An arginine on a helix of the target, a DUF3842 family protein from Sporolactobacillus, is the most distinctive residue of this site: both chains of the starting antibody Fv reach it. Every structure and binding effect described here is inferred by computation, not observed in an experiment.

Target sequence: MKIAVMDGQGAGLGQTLIKKMRQNLPGDWIIIALGTNTCGTSKMVRSGATIGMSGEKAFCAFCRREAIDCIIAPIGILQPGSIHGEITESMTHAFTQLSCKKYILPVHHPKLLIPCTADIPIKQFIDDIITDLKKVCS

Starting design: VH: EVQLVESGGGLVQPGGSLRLSCAASGFTISYHIMTWVRQAPGKGLEWIGYILTSIDDTYYASWAKSRSTISRDTSKNTVYLQMGSLRAEDMAVYYCARPSFHGPAAFAAWGQGTTVTVSS VL: AIRMTQSPSSFSASTGDRVTITCQASESIDDDLSWYQQKPGKAPKLLIYYANKLESGVPSRFSGSGSGTDFTLTISSLQPEDFATYYCAQDDIDSDDEIVFGGGTKVEIK

Predicted complex (target, then binder):
């Protein structure tokens, strides 16, 4: 299994997700950390990602060239300008062109609102993704 | 099988420097954090630092930061520790370790160590 | 940096004894704690990660417990090969960029 995790800023969400994946999923799975910056990418690698890549250029090149089983990203990846301007049009386009299964974490976003998700703790979304990954890979 | 082999230890003078190597086999260092830990005679374990080899990012203990460099050569599957301004308290066995993906202090693989002696 | 206080520093025990070793962090480290065994002249061996998860190939007589600041390693029935020095280590990257080991606990034959 080859799974990409994208996150922005200090990658607190990606960090938590990757730690939970390593605790609950097979240890030989490849987890690729796709940070918007070096600091966030480093935190994801320290949490258990196999490799890290940082920035817009690396993200877009990865999406064009790599075959992966799924990608997990915050909802802001779907809207350029999101995550304090860190999400570019090129990143959103590259993400949407991926043919793999995409898990979108419905964290707060000023313009992308998913009904019935506002009161659900982030932990529950992460746990649901991990549960689904166990089914898909069994 | 996973193996880590440290080399480059020996006798050094106070104020001198060391350059240690950790040659890895059975895995590719580019996919792992690589760590240096030391142990002075009769003392406990002391973390020196590690390198996130995929992105070439390094972290050091505060006491080591000003005089230590951890680097990698992926073509030789080898990690290095350079340390300058050596003192008597730097006399130790120096270990290379690879953490599992469960955390940077979950050191599942260790080398046998290389001994550095600082002359008095 | 987070400080790790390990106790006792040493003690004597007999084969078959139940042994407990404690480790205390100066701040909460959640479950980001590992336990190691080291025999003289050998590299350390990982026993426990995430405070209570047993490393592959480690005998089930070893167990870990605790979270936050107070952690315990237990050996349910001490075997001759278990006479060694034990270390804890923390790696809570949210609180500290440094890895810190406890001072060690030497388990000696009585």
């Amino acid at each position: 299994m080859k799974i990409a995790v994208m996150d922005g800023q200090g990658a607190g969400l990606g960090q938590t997700l990757i730690k939970k994946m390593r605790q609950n999923l097979p240890g030989d799975w490849i987890i690729i950390a796709l940070g918007t910056n070096t600091c966030g990418t480093s935190k994801m690698v320290r949490s258990g990602a196999t490799i890290g890549m940082s920035g817009e250029k690396a993200f877009c090149a990865f999406c064009r060239r790599e075959a992966i089983d799924c990608i997990i990203a915050p909802i802001g990846i779907l809207q350029p300008g999101s995550i304090h301007g860190e999400i570019t049009e090129s990143m959103t386009h590259a993400f949407t062109q991926l043919s793999c299964k995409k898990y979108i974490l419905p964290v707060h976003h000023p313009k992308l609102l998913i009904p019935c998700t506002a009161d659900i703790p982030i932990k529950q979304f992460i746990d649901d993704i991990i549960t689904d990954l166990k089914k898909v890979c069994s | 099988e996973v193996q880590l082999v440290e080399s480059g230890g020996g006798l050094v003078q106070p104020g001198g420097s060391l350059r240690l190597s950790c040659a890895a086999s059975g895995f590719t260092i580019s996919y792992h954090i690589m760590t240096w830990v030391r142990q002075a005679p009769g003392k406990g374990l002391e973390w020196i630092g590690y390198i996130l080899t995929s992105i070439d990012d390094t972290y050091y203990a505060s006491w080591a930061k000003s005089r230590s460099t951890i680097s990698r050569d992926t073509s030789k599957n080898t990690v290095y520790l350079q340390m300058g301004s050596l003192r008597a308290e730097d006399m130790a066995v120096y270990y290379c370790a690879r953490p599992s993906f469960h955390g940077p202090a979950a050191f599942a693989a260790w080398g046998q160590g290389t001994t550095v002696t600082v002359s008095s | 940096a987070i400080r790790m206080t390990q106790s006792p520093s040493s003690f004597s025990a007999s084969t078959g004894d139940r042994v407990t070793i404690t480790c205390q962090a100066s701040e909460s480290i959640d479950d980001d704690l590992s336990w190691y065994q080291q025999k003289p002249g050998k590299a350390p061996k990982l026993l426990i990660y995430y405070a209570n998860k047993l490393e592959s190939g480690v005998p089930s007589r070893f167990s870990g417990s605790g979270s936050g600041t107070d952690f315990t390693l237990t050996i349910s029935s001490l075997q001759p090969e278990d006479f060694a020095t034990y270390y804890c280590a923390q790696d809570d990257i949210d609180s500290d960029d440094e890895i810190v080991f406890g001072g060690g606990t030497k388990v000696e034959i009585k």

The prefixes H: and L: mark the binder's heavy and light chains, each numbered sequentially; target residues have no prefix. The arginine, Arg46, lies against H:Ile33, H:Tyr50, H:Leu52, H:Tyr59 and L:Ile93 and forms a salt bridge with L:Asp97. CDR-H2 also covers nearby Ser42 and the strand at Ile51 and Gly52, while CDR-L1 aspartates pair with Lys19.

## Trial 1

H:L52I + H:I55L is predicted to be beneficial. Both CDR-H2 residues keep their partners: Ser42, Val45 and Arg46 for H:Ile52, and Thr41, Ser42 and Gly52 for H:Leu55. Nearby, H:Ile33 gains contact with Val45, and H:Pro104 with Arg46. Moving the side-chain branch points may improve the fit against the helix, though neither change is tested alone. Both enter the running best.

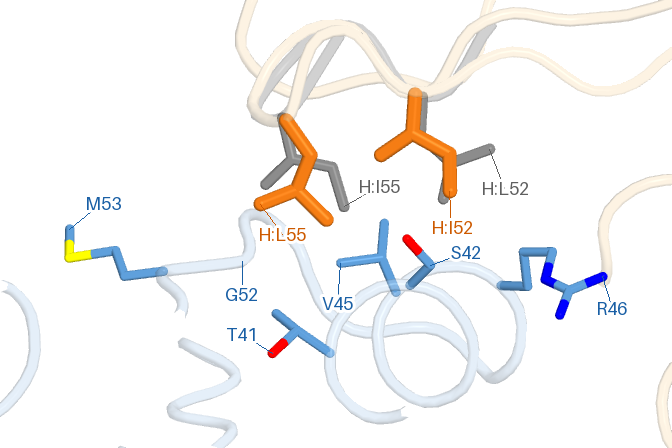
H:L52I and H:I55L, old side chains gray and new ones orange, with target Thr41, Ser42, Val45, Arg46 and Gly52 in blue. Dashes in these pictures mark polar contacts in a single prediction; the text counts only contacts that most of the models share.

## Trial 2

With H:F101H + L:I93S, the design is predicted to bind more weakly than the running best. In CDR-H3, histidine retains phenylalanine's contacts with Arg22, Gly48 and Thr50 but loses Ala49. In CDR-L3, serine trades isoleucine's packing against Lys43 and Arg46 for a backbone hydrogen bond to Gln15, perhaps poor compensation for the nonpolar surface removed. The pair is dropped.

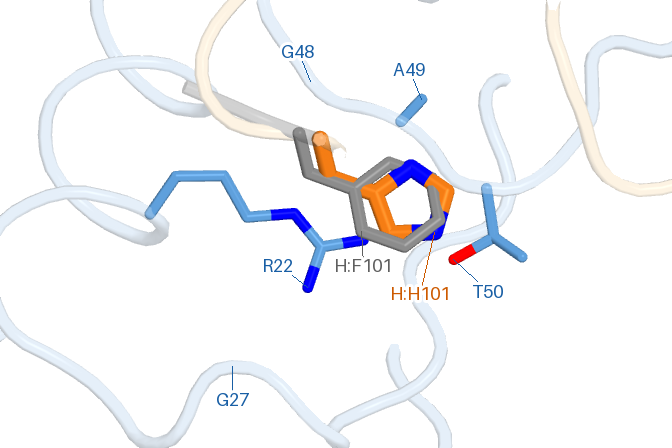
H:F101H beside target Arg22, Gly48, Ala49 and Thr50.

## Trial 3

H:L55M + H:H102G is expected to reduce affinity sharply. Methionine keeps leucine's partners and adds Thr38, and L:Asp31 gains a hydrogen bond to Gln23. Glycine removes a glancing CDR-H3 contact with Arg22, and neighbouring H:Phe101 loses Gly48. The contacts hardly explain so large an effect; added flexibility in the side chain or loop may contribute. Neither change is kept.

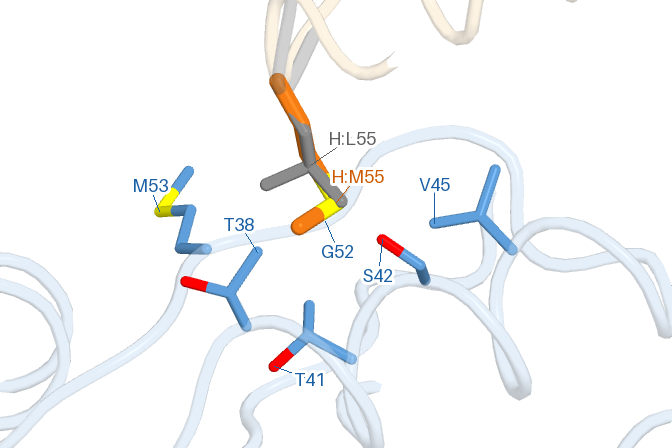
H:L55M near target Thr38, Thr41, Ser42 and Gly52.

## Trial 4

H:F101H + H:F107M is predicted to boost binding. Histidine again meets Arg22, Gly48 and Thr50 without Ala49, while neither H:Phe107 nor its replacement in CDR-H3 touches the target consistently, so the contacts leave the gain unexplained. Since histidine appears in an improved design, L:I93S becomes the likelier liability in trial 2. Both new changes join the running best.

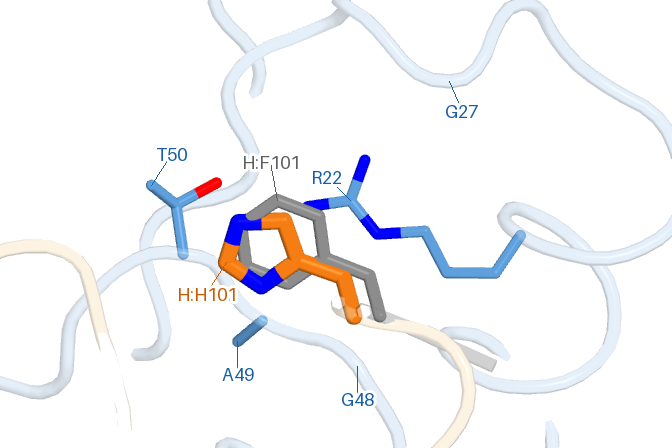
H:F101H with target Arg22 and the loop from Gly48 to Thr50.

## Trial 5

H:S54M + H:H101W is predicted to be strongly deleterious. In CDR-H2, methionine still rests on Ile51 but lacks serine's hydroxyl, and the hydrogen bond to the Gly52 backbone disappears. Tryptophan keeps Arg22 and Thr50 while exchanging Gly48 for Ala49, and H:Ile33 loses Val45. Either the missing bond or the added bulk could be responsible. The running best stands.

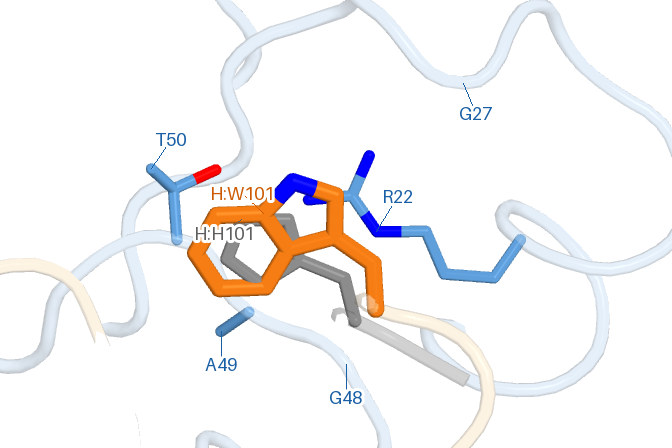
H:H101W alongside target Arg22, Gly48, Ala49 and Thr50.

## Trial 6

The variant H:Y50W + H:D57Q is predicted to bind far more weakly. Both changes lie in CDR-H2. Tryptophan, like tyrosine, lies against Arg46; glutamine keeps aspartate's contact with Thr38 but not its hydrogen bond to Ser42. H:Ile52 and H:Tyr59 stop packing against Arg46, suggesting that the larger ring disturbs the arginine's surroundings. A new hydrogen bond from H:Tyr59 to Ser42 and a salt bridge from L:Asp91 to Arg46 apparently cannot compensate, and the variant is discarded.

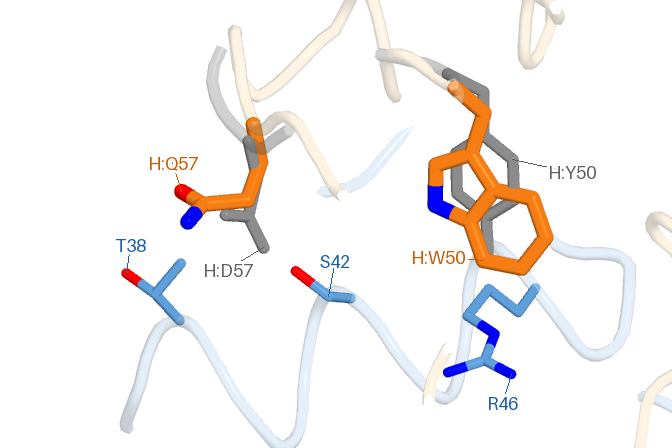
H:Y50W and H:D57Q with target Thr38, Ser42 and Arg46.

## Trial 7

L:D32S + L:I93W + L:D97W is predicted to diminish binding. Replacing the aspartates removes salt bridges to Lys19 and Arg46. L:Ser32 only grazes the lysine, L:Trp97 leans on Lys43 and Arg46, and L:Trp93 meets Gln15 instead of Arg46. The arginine also gains a hydrogen bond from H:Tyr59 but loses H:Ile52. Aromatic surface seems a poor substitute for charge pairing on this basic patch. None of the changes is retained.

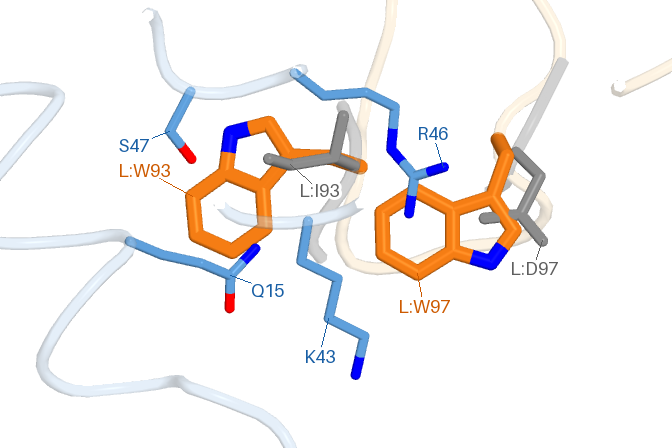
L:I93W and L:D97W near target Gln15, Lys43, Arg46 and Ser47.

## Trial 8

H:I52L + H:Y59V + L:D97Y is expected to reduce affinity. The restored leucine has the same partners as isoleucine, but H:Ile33 loses Val45, reversing a gain from trial 1. In CDR-H2, valine scarcely reaches Arg46, which the tyrosine covered, and L:Tyr97 offers packing in place of a salt bridge. A looser hold on the arginine is a plausible cause. The running best is unchanged.

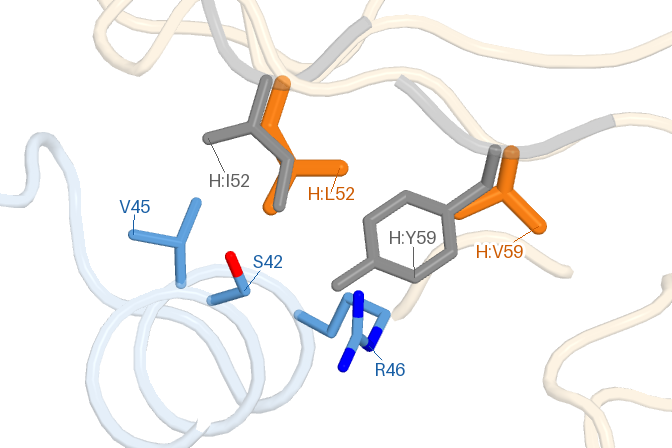
H:I52L and H:Y59V beside target Ser42, Val45 and Arg46.

## Trial 9

Together, H:P104S + L:I93F are predicted to be deleterious. Serine in CDR-H3 merely brushes Arg46, where proline sat against it, and phenylalanine contacts Gln15 and Ser47 rather than the arginine. H:Tyr59 also loses its packing there, although L:Asp91 gains a salt bridge. This suggests that Arg46 needs nonpolar neighbours as well as a countercharge. Both changes are set aside.

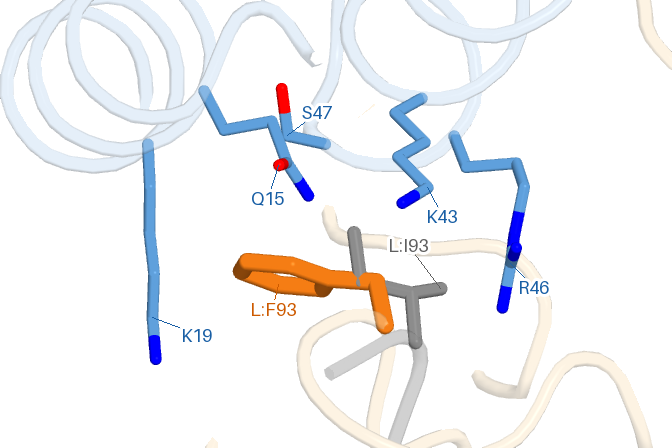
L:I93F among target Gln15, Lys43, Arg46 and Ser47.

## Trial 10

With H:H32Y + L:K53R + L:D96S, the design is predicted to bind more tightly. In CDR-L2, arginine donates a hydrogen bond to the Gln23 backbone, where lysine made no lasting contact. H:Tyr32 in CDR-H1 skims Thr50 as histidine did, and L:Ser96 in CDR-L3 comes just within reach of Arg46. H:Tyr59 gains a hydrogen bond to Arg46, and L:Asp30 a salt bridge to Lys19. These polar links may explain the gain, but no single change can take credit. All three are carried forward.

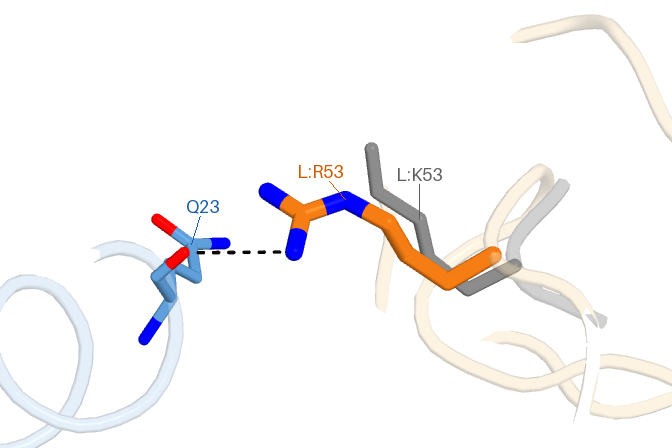
L:K53R next to target Gln23.

## Trial 11

H:S54Y + L:D94L is predicted to diminish binding. Each change swaps a hydrogen bond for packing: tyrosine lies on Ile51 and Gly52 without bonding to the backbone, and leucine in CDR-L3 touches Gln15 but cannot bond to it as aspartate did. Arg46 also loses its hydrogen bond with H:Tyr50 and contact with H:Ile52, while Val45 loses H:Ile33. As in trial 5, small, polar H:Ser54 may suit the strand better. The running best stays.

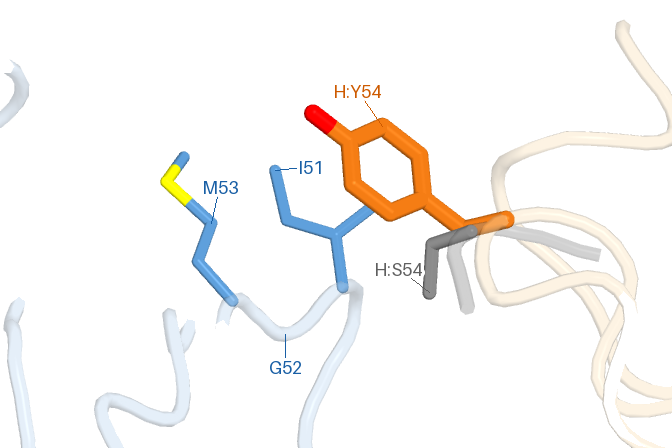
H:S54Y along target Ile51, Gly52 and Met53.

## Trial 12

H:Y31F + H:I52E is expected to reduce affinity greatly. Phenylalanine in CDR-H1 preserves the contacts with Thr50 and Ile51, whereas glutamate keeps Val45 but loses Ser42 and Arg46. Contacts of H:Ile33 with Val45 and H:Leu55 with Met53 vanish, as does the H:Tyr50 hydrogen bond to Arg46, though H:Tyr59 bonds to Ser42 and H:His102 settles against Arg22. The likelier cause is a charge placed in a nonpolar packing position, even with an arginine nearby. Neither change survives.

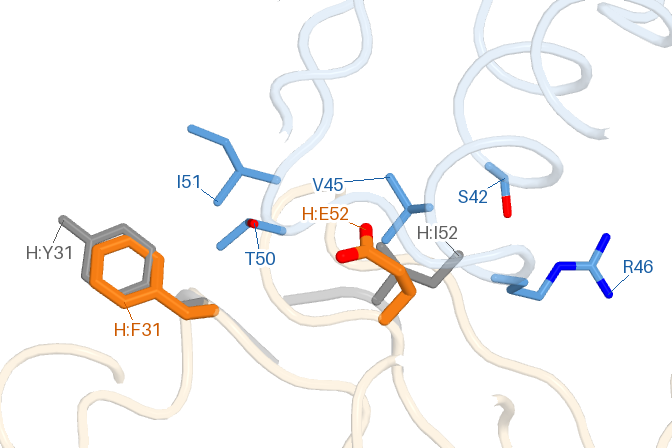
H:Y31F and H:I52E with target Ser42, Val45, Arg46, Thr50 and Ile51.

## Trial 13

A design carrying H:L55H + H:Y59E + L:D97Q is predicted to bind more weakly. Histidine keeps Thr41 and hydrogen-bonds to Ser42 but gives up Gly52 and Met53. Glutamate loses tyrosine's packing and hydrogen bond at Arg46, and neutral glutamine cannot sustain the salt bridge. Among other shifts, Arg46 gains L:Asp91 as a partner and loses H:Ile52. Uncovering both the arginine and the strand probably outweighs the new bonds, and the changes are dropped.

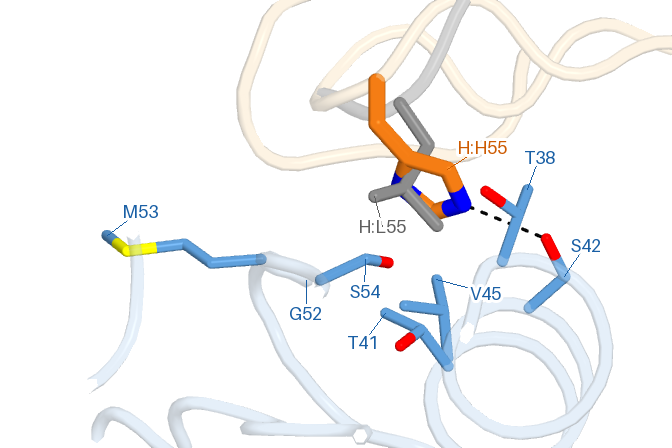
H:L55H near target Thr41, Ser42, Gly52 and Met53.

## Trial 14

H:L55I + L:D30G is predicted to be roughly neutral. Isoleucine holds Thr41, Ser42 and Gly52 but not Met53, and glycine removes a CDR-L1 salt bridge to Lys19. Unless the effects cancel, both contacts look dispensable, perhaps because L:Asp31 and L:Asp32 still pair with the lysine. The running best remains that of trial 10.

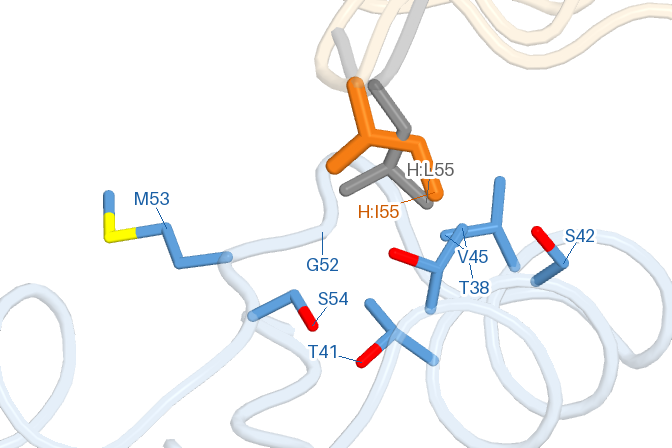
H:L55I beside target Thr41, Ser42, Gly52 and Met53.

## The final design and its target

The overall best is the trial 10 design, predicted to bind far more tightly than the start. It carries H:H32Y + H:L52I + H:I55L + H:F101H + H:F107M + L:K53R + L:D96S.

Final design: VH: EVQLVESGGGLVQPGGSLRLSCAASGFTISYYIMTWVRQAPGKGLEWIGYIITSLDDTYYASWAKSRSTISRDTSKNTVYLQMGSLRAEDMAVYYCARPSHHGPAAMAAWGQGTTVTVSS VL: AIRMTQSPSSFSASTGDRVTITCQASESIDDDLSWYQQKPGKAPKLLIYYANRLESGVPSRFSGSGSGTDFTLTISSLQPEDFATYYCAQDDIDSSDEIVFGGGTKVEIK

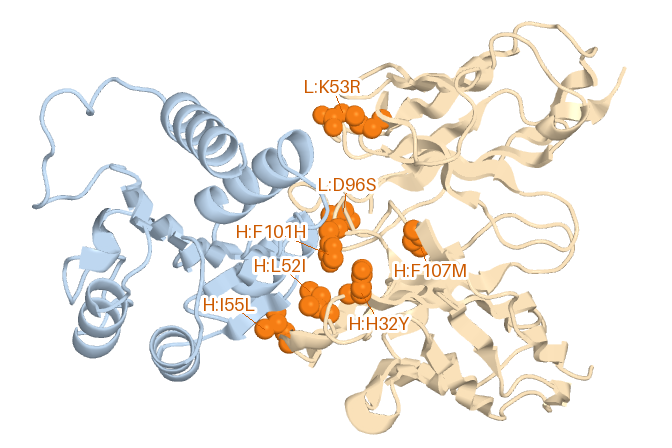
The whole final complex, target pale blue and binder pale orange, with side chains that differ from the start as orange spheres.

The predictions favor enclosing Arg46 with aliphatic side chains (H:Ile33, H:Ile52, H:Pro104, L:Ile93), tyrosines that both pack and hydrogen-bond (H:Tyr50, H:Tyr59), and a carboxylate (L:Asp97). Toward the strand, they favor a branched nonpolar residue such as H:Leu55, with H:Tyr31 and H:His101 supplying rings around Thr50. Polar groups complete the interface: H:Ser54 at the Gly52 backbone, H:Asp57 at Ser42, L:Asp94 at Gln15, L:Arg53 at the Gln23 backbone, and CDR-L1 aspartates at Lys19.

Because the changes come in groups, each positional preference is an inference. Overall, the predictions disfavor replacing H:Ile52 with an acid, swapping L:Ile93 for serine or an aromatic, removing the charge of L:Asp97, and trading short hydrogen-bonding side chains for bulkier ones.